Student: The target is a BMC domain-containing protein: MPAAIGLIEVEGVAGIIIAADAAVKAAEVELLGWDSIGGFTTILFSGSISDVSAALSSGTEAARQVVEHVVAAPVTQPSEACIRFATNTVQRDAPVRSSALGLVETRGYAAHVYVDDEMAKTAAVDVVGVLTVHNRVVCSLVQGDVGAVREAIFRAQTRLETYPHLMSTSILPQPRPEVLQAFVRPSQGAGSV

The starting minibinder is: SEEVMEFWQKIRAMNEAFPFAMIGLAKELFDQGYTLDQTHEIVDKRVDAFNDAIDQMKKDFFS

Predicted complex (target, then binder):
């Protein structure tokens, strides 16, 4: 049984992917998984009280670069039910592609279609997943060399420059394998929760 | 119970299929010359209808 669980929650999904990566980089914590309810996404991770505290700090700071409001809390001496709360668990046996990850988050599916094909055709990236929250927030995930991902994100920003439903763009140059195992889903069902 | 499991399996199947349907609809609209803003509005209405239908199915089943 871990000494503590850390919880971070934000609206959408891009901020939680960013938070998860920062949290696992900052301390020896185990990413347990994620879940989303009513437009908000929560990650859970476990470790010692001090590791969870450090991970919460780093994850919250990172998430705030993408979203304004972040909920974060520790749970000390968590119950077994608390540990198993997340429904989207880390797929630890899944092979990972060790490359940069780009995120384009919009309200609605139209912008996903509008930019993902162009990103894949004009930069050396692959669209490796689409995560949705309540069919309202749609987050496209692209992978490639960091230079290619930066180019792909720049092209998406340019195409969506005046589009009122662009929520955020983000780049993880060197994402942790467990983050990829948690959030990068093959094209089965677009990864909706 | 078996009925509850079958209900949630149906909801899961619908939620898995819907994103593909919306992606396909958006592609078709762009091929027909619709703008990004026009496509957003059409797709958004379909999402509203779908989300309302899912909510109503849950209401009816658990009432």
């Amino acid at each position: 049984m871990p000494a503590a669980i850390g919880l971070i929650e934000v609206e959408g999904v891009a901020g939680i992917i960013i938070a998860a990566d920062a949290a696992v980089k900052a301390a020896e914590v185990e990413l347990l998984g994620w879940d989303s309810i009513g437009g908000f996404t929560t990650i859970l991770f476990s470790g010692s009280i001090s590791d969870v505290s450090a991970a919460l700090s780093s994850g919250t700071e990172a998430a705030r670069q993408v979203v304004e409001h972040v909920v974060a809390a520790p749970v000390t001496q968590p119950s077994e039910a608390c540990i198993r709360f997340a429904t989207n668990t880390v797929q630890r046996d899944a092979p990972v592609r060790s490359s940069a990850l780009g995120l384009v988050e919009t309200r609605g599916y139209a912008a996903h279609v509008y930019v993902d094909d162009e990103m894949a055709k004009t930069a050396a990236v692959d669209v490796v997943g689409v995560l949705t929250v309540h069919n309202r927030v749609v987050c496209s995930l692209v992978q490639g060399d960091v230079g290619a991902v930066r180019e792909a994100i720049f092209r998406a920003q340019t195409r969506l420059e005046t589009y009122p439903h662009l929520m955020s763009t983000s780049i993880l140059p060197q994402p942790r394998p467990e983050v990829l195992q948690a959030f990068v889903r093959p094209s089965q069902g677009a990864g909706s929760v | 119970s078996e009925e509850v499991m079958e209900f949630w399996q149906k909801i899961r199947a619908m939620n898995e299929a819907f994103p593909f349907a919306m992606i396909g609809l958006a592609k078709e609209l762009f091929d027909q010359g619709y703008t990004l803003d026009q496509t957003h509005e059409i797709v958004d209405k379909r999402v509203d209808a779908f989300n309302d239908a899912i909510d109503q199915m849950k209401k009816d089943f658990f009432s």

How does it sit on the target?

Tutor: The structures and binding effects are all predictions and may be mistaken. Two binder helices cover the target helix running from Tyr109 to Tyr114, mostly with nonpolar side chains. Alongside, the binder's Asp44 and Asp48 form salt bridges with target Arg136. This design is our incumbent, the best so far, against which a mutant is judged.

Student: Binder Glu16 has no steady target contact, Phe18 rests on target Asn135, and Met22 on target Tyr109. Would E16Q, F18Y and M22D together hurt binding?

Tutor: Yes, they're predicted to hurt. The mutant has no reliable placement on the target. Putting a charged aspartate against an aromatic ring is a plausible cause, but the three mutations can't be separated.

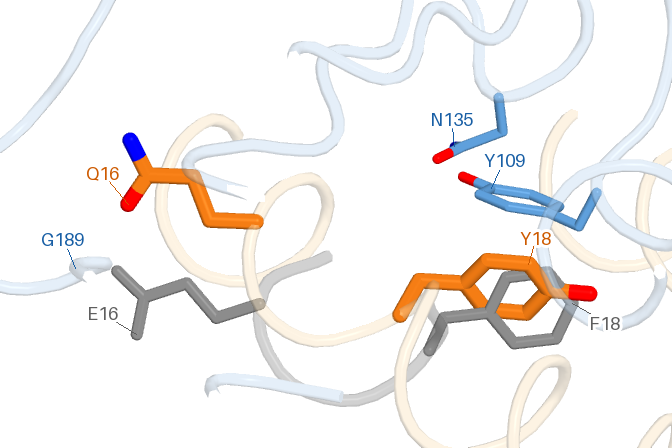
F18Y and E16Q, with old side chains gray, new ones orange, and target Tyr109, Asn135 and Gly189 blue. Each close-up shows one of several predicted models, with close polar atoms joined by dashes; some don't hold up in repeat predictions, and the text doesn't count them.

Student: Binder Asn51 hydrogen-bonds to target Asn135 and the backbone of target His134. Would binding be better or worse after N51E?

Tutor: Worse, according to the prediction. Glu51 only grazes those residues, and both bonds disappear. Glutamate is longer and lacks asparagine's hydrogen-bond donor, so it probably fits these partners poorly.

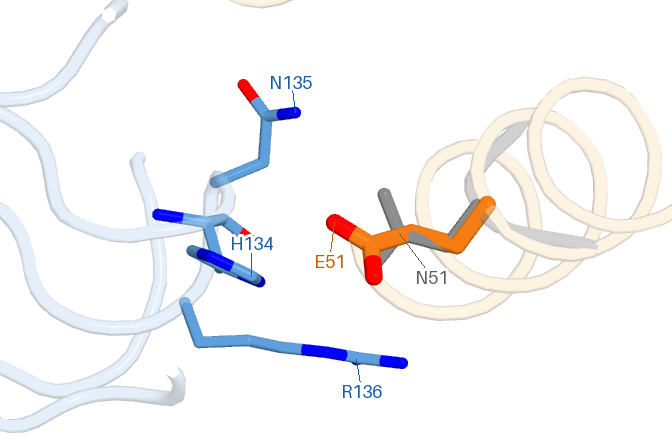
N51E beside target His134, Asn135 and Arg136.

Student: Say we engineer M22P into the binder, replacing the methionine against target Tyr109. Gain, loss, or no real change?

Tutor: A predicted loss. Pro22 still meets Tyr109, and binder Ile23 moves there from target His112. But binder Val43 loses Tyr109, and Asn51 loses its bond to target Asn135. Proline lacks the backbone hydrogen that a helix relies on, so it may distort the first helix and unsettle distant contacts.

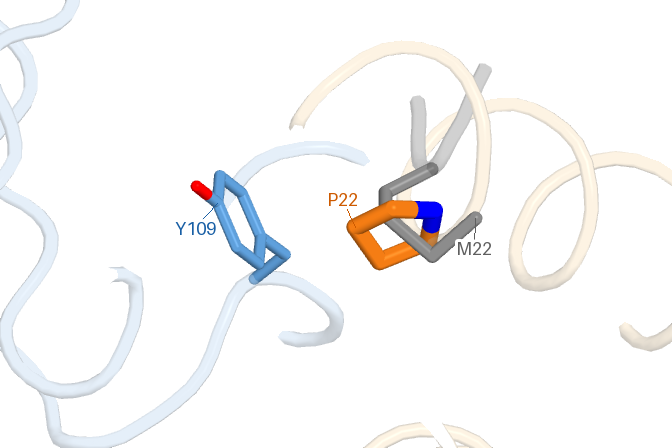
M22P beside target Tyr109.

Student: Binder Phe30 lies against target Ala110, Val113 and Tyr114. In what direction, if any, would F30L move binding?

Tutor: Sharply downward, in the prediction, with no dependable bound arrangement. Leucine is still hydrophobic, so the likely problem is shape: it may not span three residues as the broad ring does.

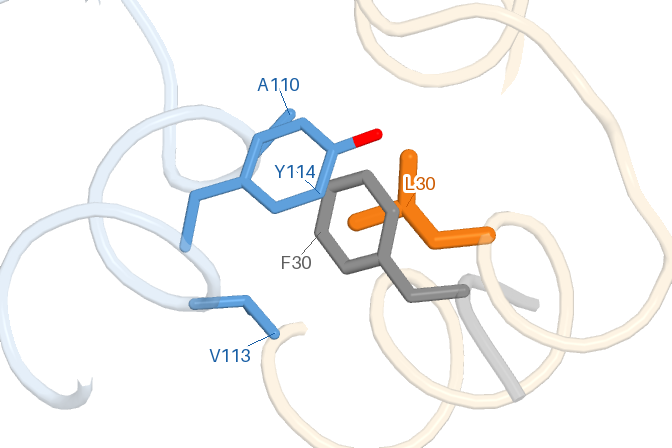
F30L with target Ala110, Val113 and Tyr114.

Student: Quick question: does A26E, where the binder's alanine touches target Val113, improve binding?

Tutor: No, it's expected to bind far worse, and where it would sit is unclear. Alanine presumably lets the helices approach closely, whereas glutamate brings bulk and charge to a nonpolar spot.

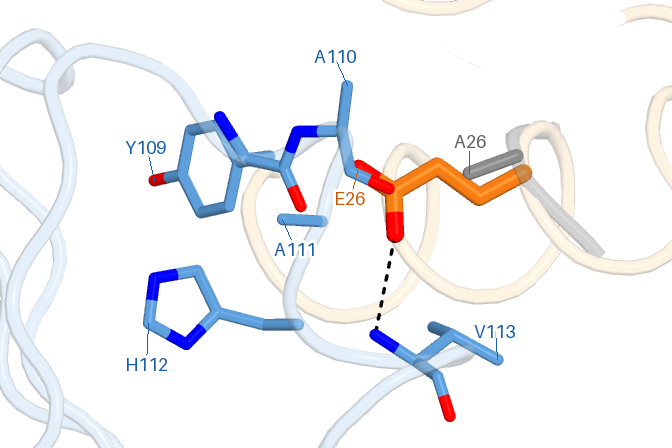
A26E with the target stretch from Tyr109 to Val113.

Student: Would N51T hurt, given binder Asn51's hydrogen bonds to target His134 and Asn135?

Tutor: Yes, it should weaken binding. No convincing complex emerges. Threonine can donate and accept hydrogen bonds, but its short, branched side chain may not reach the same partners.

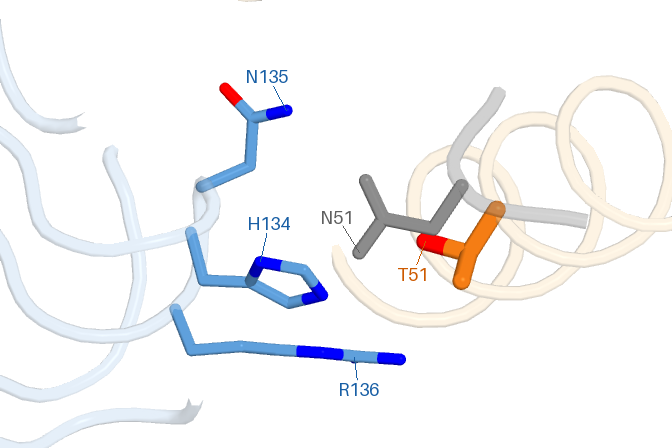
N51T near target His134, Asn135 and Arg136.

Student: And if that same hydrogen-bonding asparagine becomes aspartate, N51D, is binding better or worse?

Tutor: Predicted to be worse, again without a trustworthy placement. Aspartate keeps nearly the same shape but trades the amide for a negative charge. Taken with glutamate and threonine, that suggests both reach and a neutral amide matter here.

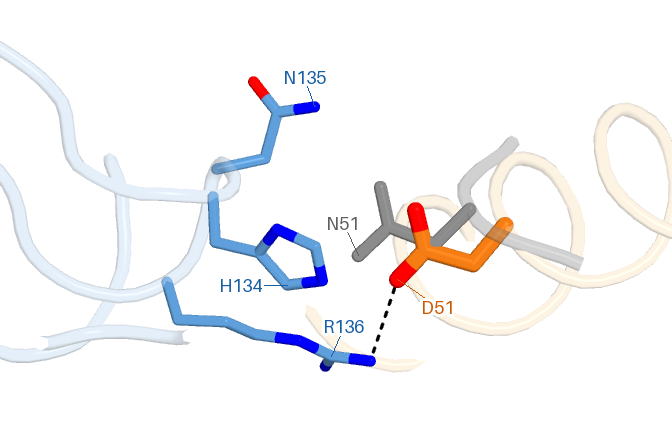
N51D near target His134, Asn135 and Arg136.

Student: Binder Asp37 grazes target Tyr163, His40 hydrogen-bonds to target Tyr163 and His165, and Val47 contacts target Tyr109, Asn135 and Arg136. Say we combine D37L, H40W and V47E. Gain, loss, or no real change?

Tutor: A large predicted loss, with no settled binding position. Tryptophan may crowd its site, and glutamate may spoil valine's close packing, but no single mutation can be blamed.

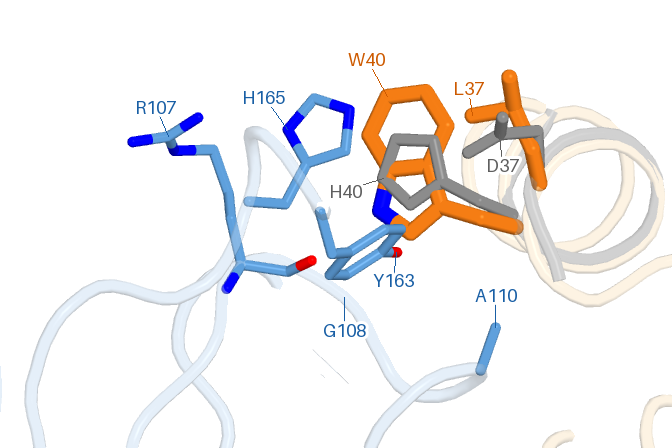
H40W and D37L, laid onto the incumbent's pose, with target Ala110, Tyr163 and His165.

Student: Binder Pro19 sits against target Tyr109 and Ala190. Which way, if any, would P19K move binding?

Tutor: Strongly upward, by prediction, so this mutant becomes the incumbent. Lys19 keeps Tyr109, reaches target Thr132 and hydrogen-bonds to the backbone of target Val130. Binder Asn15 gains a bond to target Asn135, although His40 loses its bond to target His165 and Leu36 leaves target Ala111. Lysine probably suits the site because its long carbon chain can pack while its amine reaches a backbone carbonyl. Removing proline may also steady the helix.

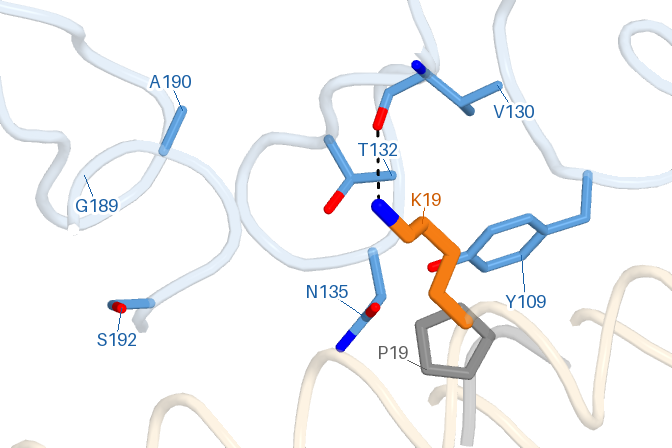
P19K with target Tyr109, Val130 and Thr132.

Student: In this incumbent, Gln9 has no steady contact, His40 leans on target His165, and Lys58 brushes target Val193. Would Q9E, H40M and K58E hurt?

Tutor: Yes, they're predicted to hurt badly. Without a reliable complex, the contacts can't explain why. Methionine's fit or the added negative charge could each contribute.

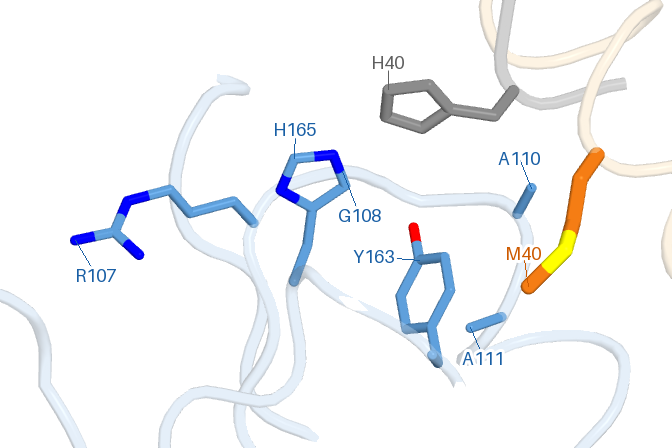
H40M with target Ala110, Tyr163 and His165.

Student: Binder Lys27 contacts target Val113, Val47 meets target Tyr109 and Asn135, and Lys58 skims target Val193. Better or worse after K27W, V47T and K58F?

Tutor: Much worse, as modelled. Trp27 keeps Val113, Thr47 contacts Asn135 and target Arg136 but leaves Tyr109, and Phe58 finds no steady partner. Binder Lys19 also loses target Thr132. Contacts appear elsewhere, including binder Phe18 on Tyr109, but perhaps they can't offset the disturbed packing at positions 19 and 47.

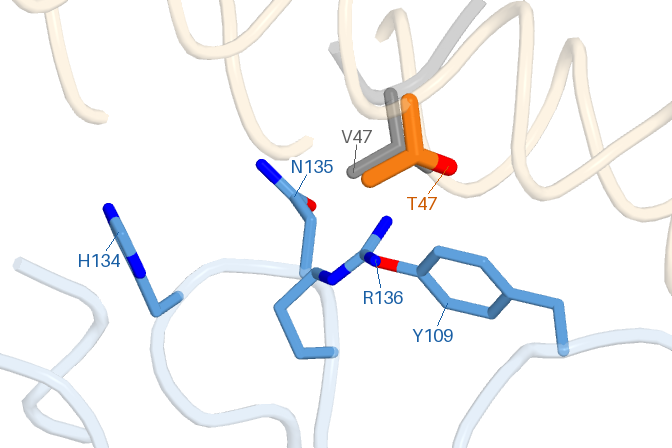
V47T with target Tyr109, Asn135 and Arg136.

Student: Binder Ile23 touches target Tyr109, His112 and Val113, Val47 touches target Tyr109 and Asn135, and Asp48 pairs with target Arg136. Suppose we introduce I23V, V47I and D48T. Gain, loss, or neither?

Tutor: A large computed loss, and the binder shifts. Val23 retains only Val113, Ile47 adds Arg136, and Thr48 makes a hydrogen bond in place of the salt bridge. Binder His40 regains bonds to target Tyr163 and His165. Thinner packing at 23 and the missing charge pair may outweigh the additions.

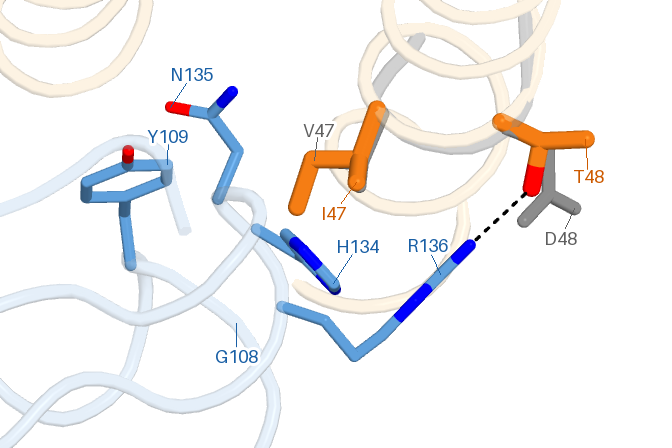
V47I and D48T, with the old binder laid onto the new pose, near target Tyr109, Asn135 and Arg136.

Student: Binder Met5 has no steady contact, Trp8 just reaches target Val193, and His40 rests on target His165. In what direction would M5R, W8L and H40I move binding, if at all?

Tutor: Upward, in the prediction, and all three join Lys19 in the incumbent. Arg5 has no steady partner, Leu8 settles against Val193, and Ile40 keeps His165 while adding target Ala110. Improved nonpolar packing at 8 or 40 is a reasonable explanation, though neither is isolated.

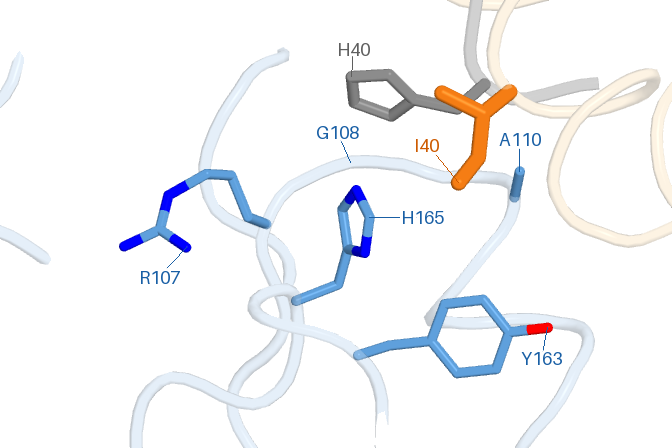
H40I with target Ala110, Tyr163 and His165.

Student: Binder Phe18 lies against target Asn135. Does F18N make it bind better?

Tutor: No, predicted binding is far worse, with no well-defined placement. A polar neighbour doesn't necessarily call for a polar side chain: the ring probably supplies a broad surface that asparagine can't.

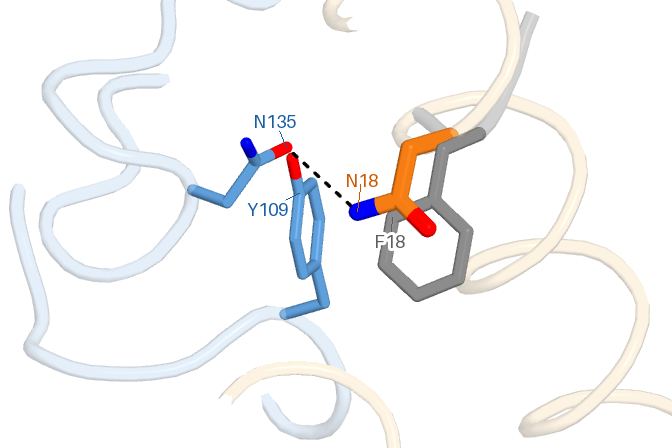
F18N with target Tyr109 and Asn135.

Student: Binder Lys19 engages target Tyr109, Thr132 and Val130, while Lys27 now only grazes target Val113 and Phe50 brushes target Asn135. Would K19W, K27W and F50S hurt?

Tutor: Yes, they're expected to hurt greatly, and the bound arrangement is uncertain. Tryptophan is unlikely to reproduce lysine's slender reach to the Val130 backbone, though the other mutations may contribute.

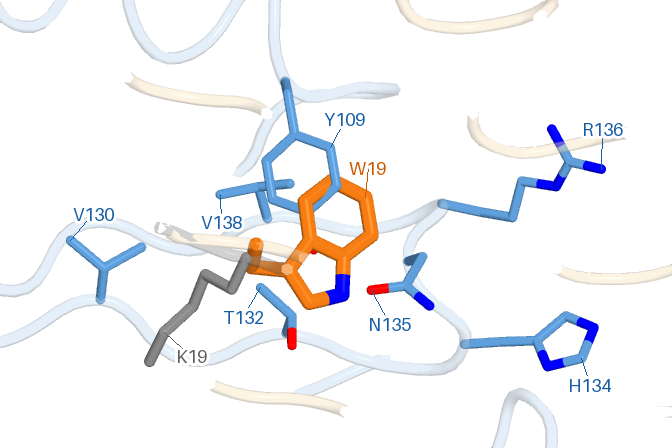
K19W, laid onto the incumbent's pose, with target Tyr109, Val130 and Thr132.

Student: The incumbent's Gln9, Ala17, Phe20 and Gly24 have no steady target contacts. Better or worse after Q9K, A17E, F20N and G24A?

Tutor: Better, the prediction says, and all four pass into the incumbent. The new residues have no steady partners either, so contacts don't explain it. Alanine favors helices more than glycine does, and the other mutations make the surface more polar, which might support the binder's fold.

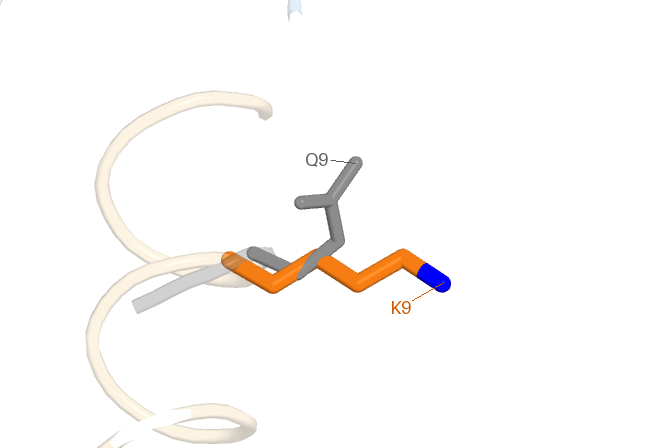
Q9K, with no target residue close enough to be drawn.

Student: Binder Lys19 holds target Tyr109, Thr132 and Val130, Ile23 meets target His112 and Val113, and Leu36 meets target Ala110, Tyr114 and Tyr163. Say we put in K19E, I23P and L36Y. Gain, loss, or no real change?

Tutor: A heavy predicted loss. Glu19 keeps only Thr132, Pro23 touches Tyr109 instead, and Tyr36 keeps only Tyr114. Binder Asn15 also loses a bond to the backbone of target Ser192. Glutamate can't donate to a carbonyl, proline may bend the helix, and tyrosine may be too bulky, so any of them could be responsible.

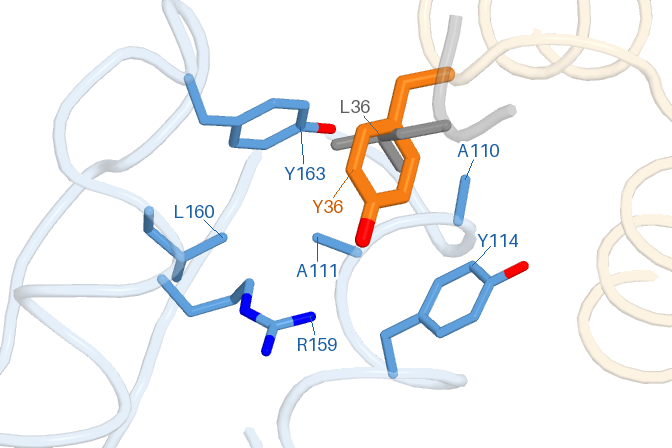
L36Y with target Ala110, Tyr114 and Tyr163.

Student: Binder Met22 contacts target Tyr109, Phe30 covers target Val113 and Tyr114, and Ile40 meets target Ala110 and His165. Which way, if any, would M22W, F30M and I40L move binding?

Tutor: Steeply downward, as computed, with no credible docking position, so the incumbent stays. All three remain hydrophobic, which suggests that shape matters. Losing the ring at 30 echoes F30L, though its share here is unknown.

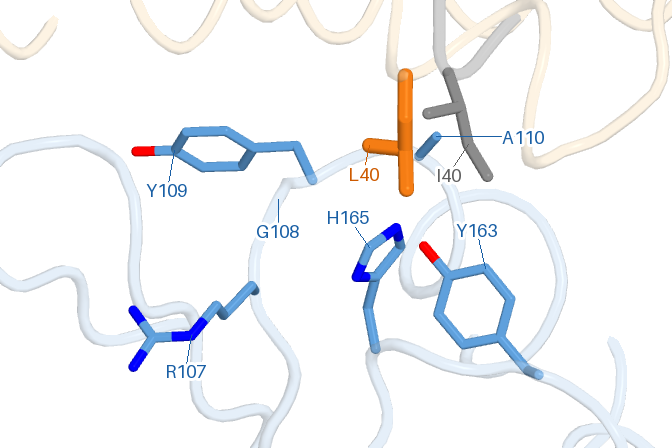
I40L with target Ala110, Tyr163 and His165.

Student: Which design comes out best overall?

Tutor: The one carrying M5R, W8L, Q9K, A17E, P19K, F20N, G24A and H40I. It has a confidently modelled interface and is predicted to bind far better than the start.

Its sequence is: SEEVREFLKKIRAMNEEFKNAMIALAKELFDQGYTLDQTIEIVDKRVDAFNDAIDQMKKDFFS

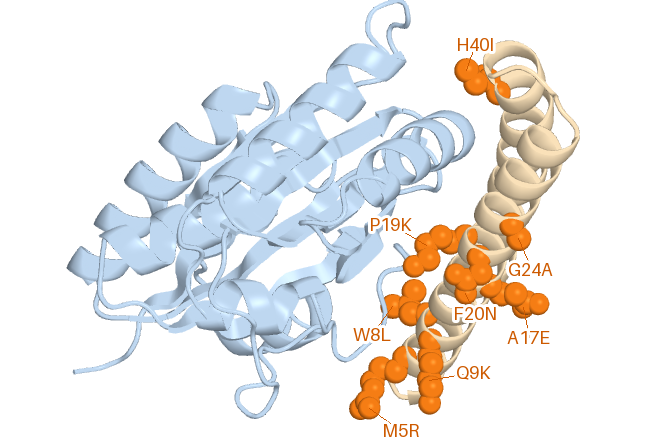
The final complex, with the target pale blue, the binder pale orange and side chains that differ from the start as orange spheres.

Student: So what does this target want from a binder?

Tutor: The predictions favor a closely fitted nonpolar face over the target's Tyr109 to Tyr114, with polar anchors beside it. Single mutations give the clearest evidence. On the binder, they favor lysine at 19 reaching the target's Val130 backbone, phenylalanine rings at 18 and 30, a small alanine at 26, methionine over proline at 22, and asparagine at 51 bonding to target His134 and Asn135.

Combined mutations give less certain support to aliphatic side chains at binder positions 8, 23, 36, 40 and 47, and to aspartate at 48 facing target Arg136. The predictions argue against proline within the first helix's binding face, acidic residues at its packing sites, and assuming that one hydrophobic side chain can stand in for another.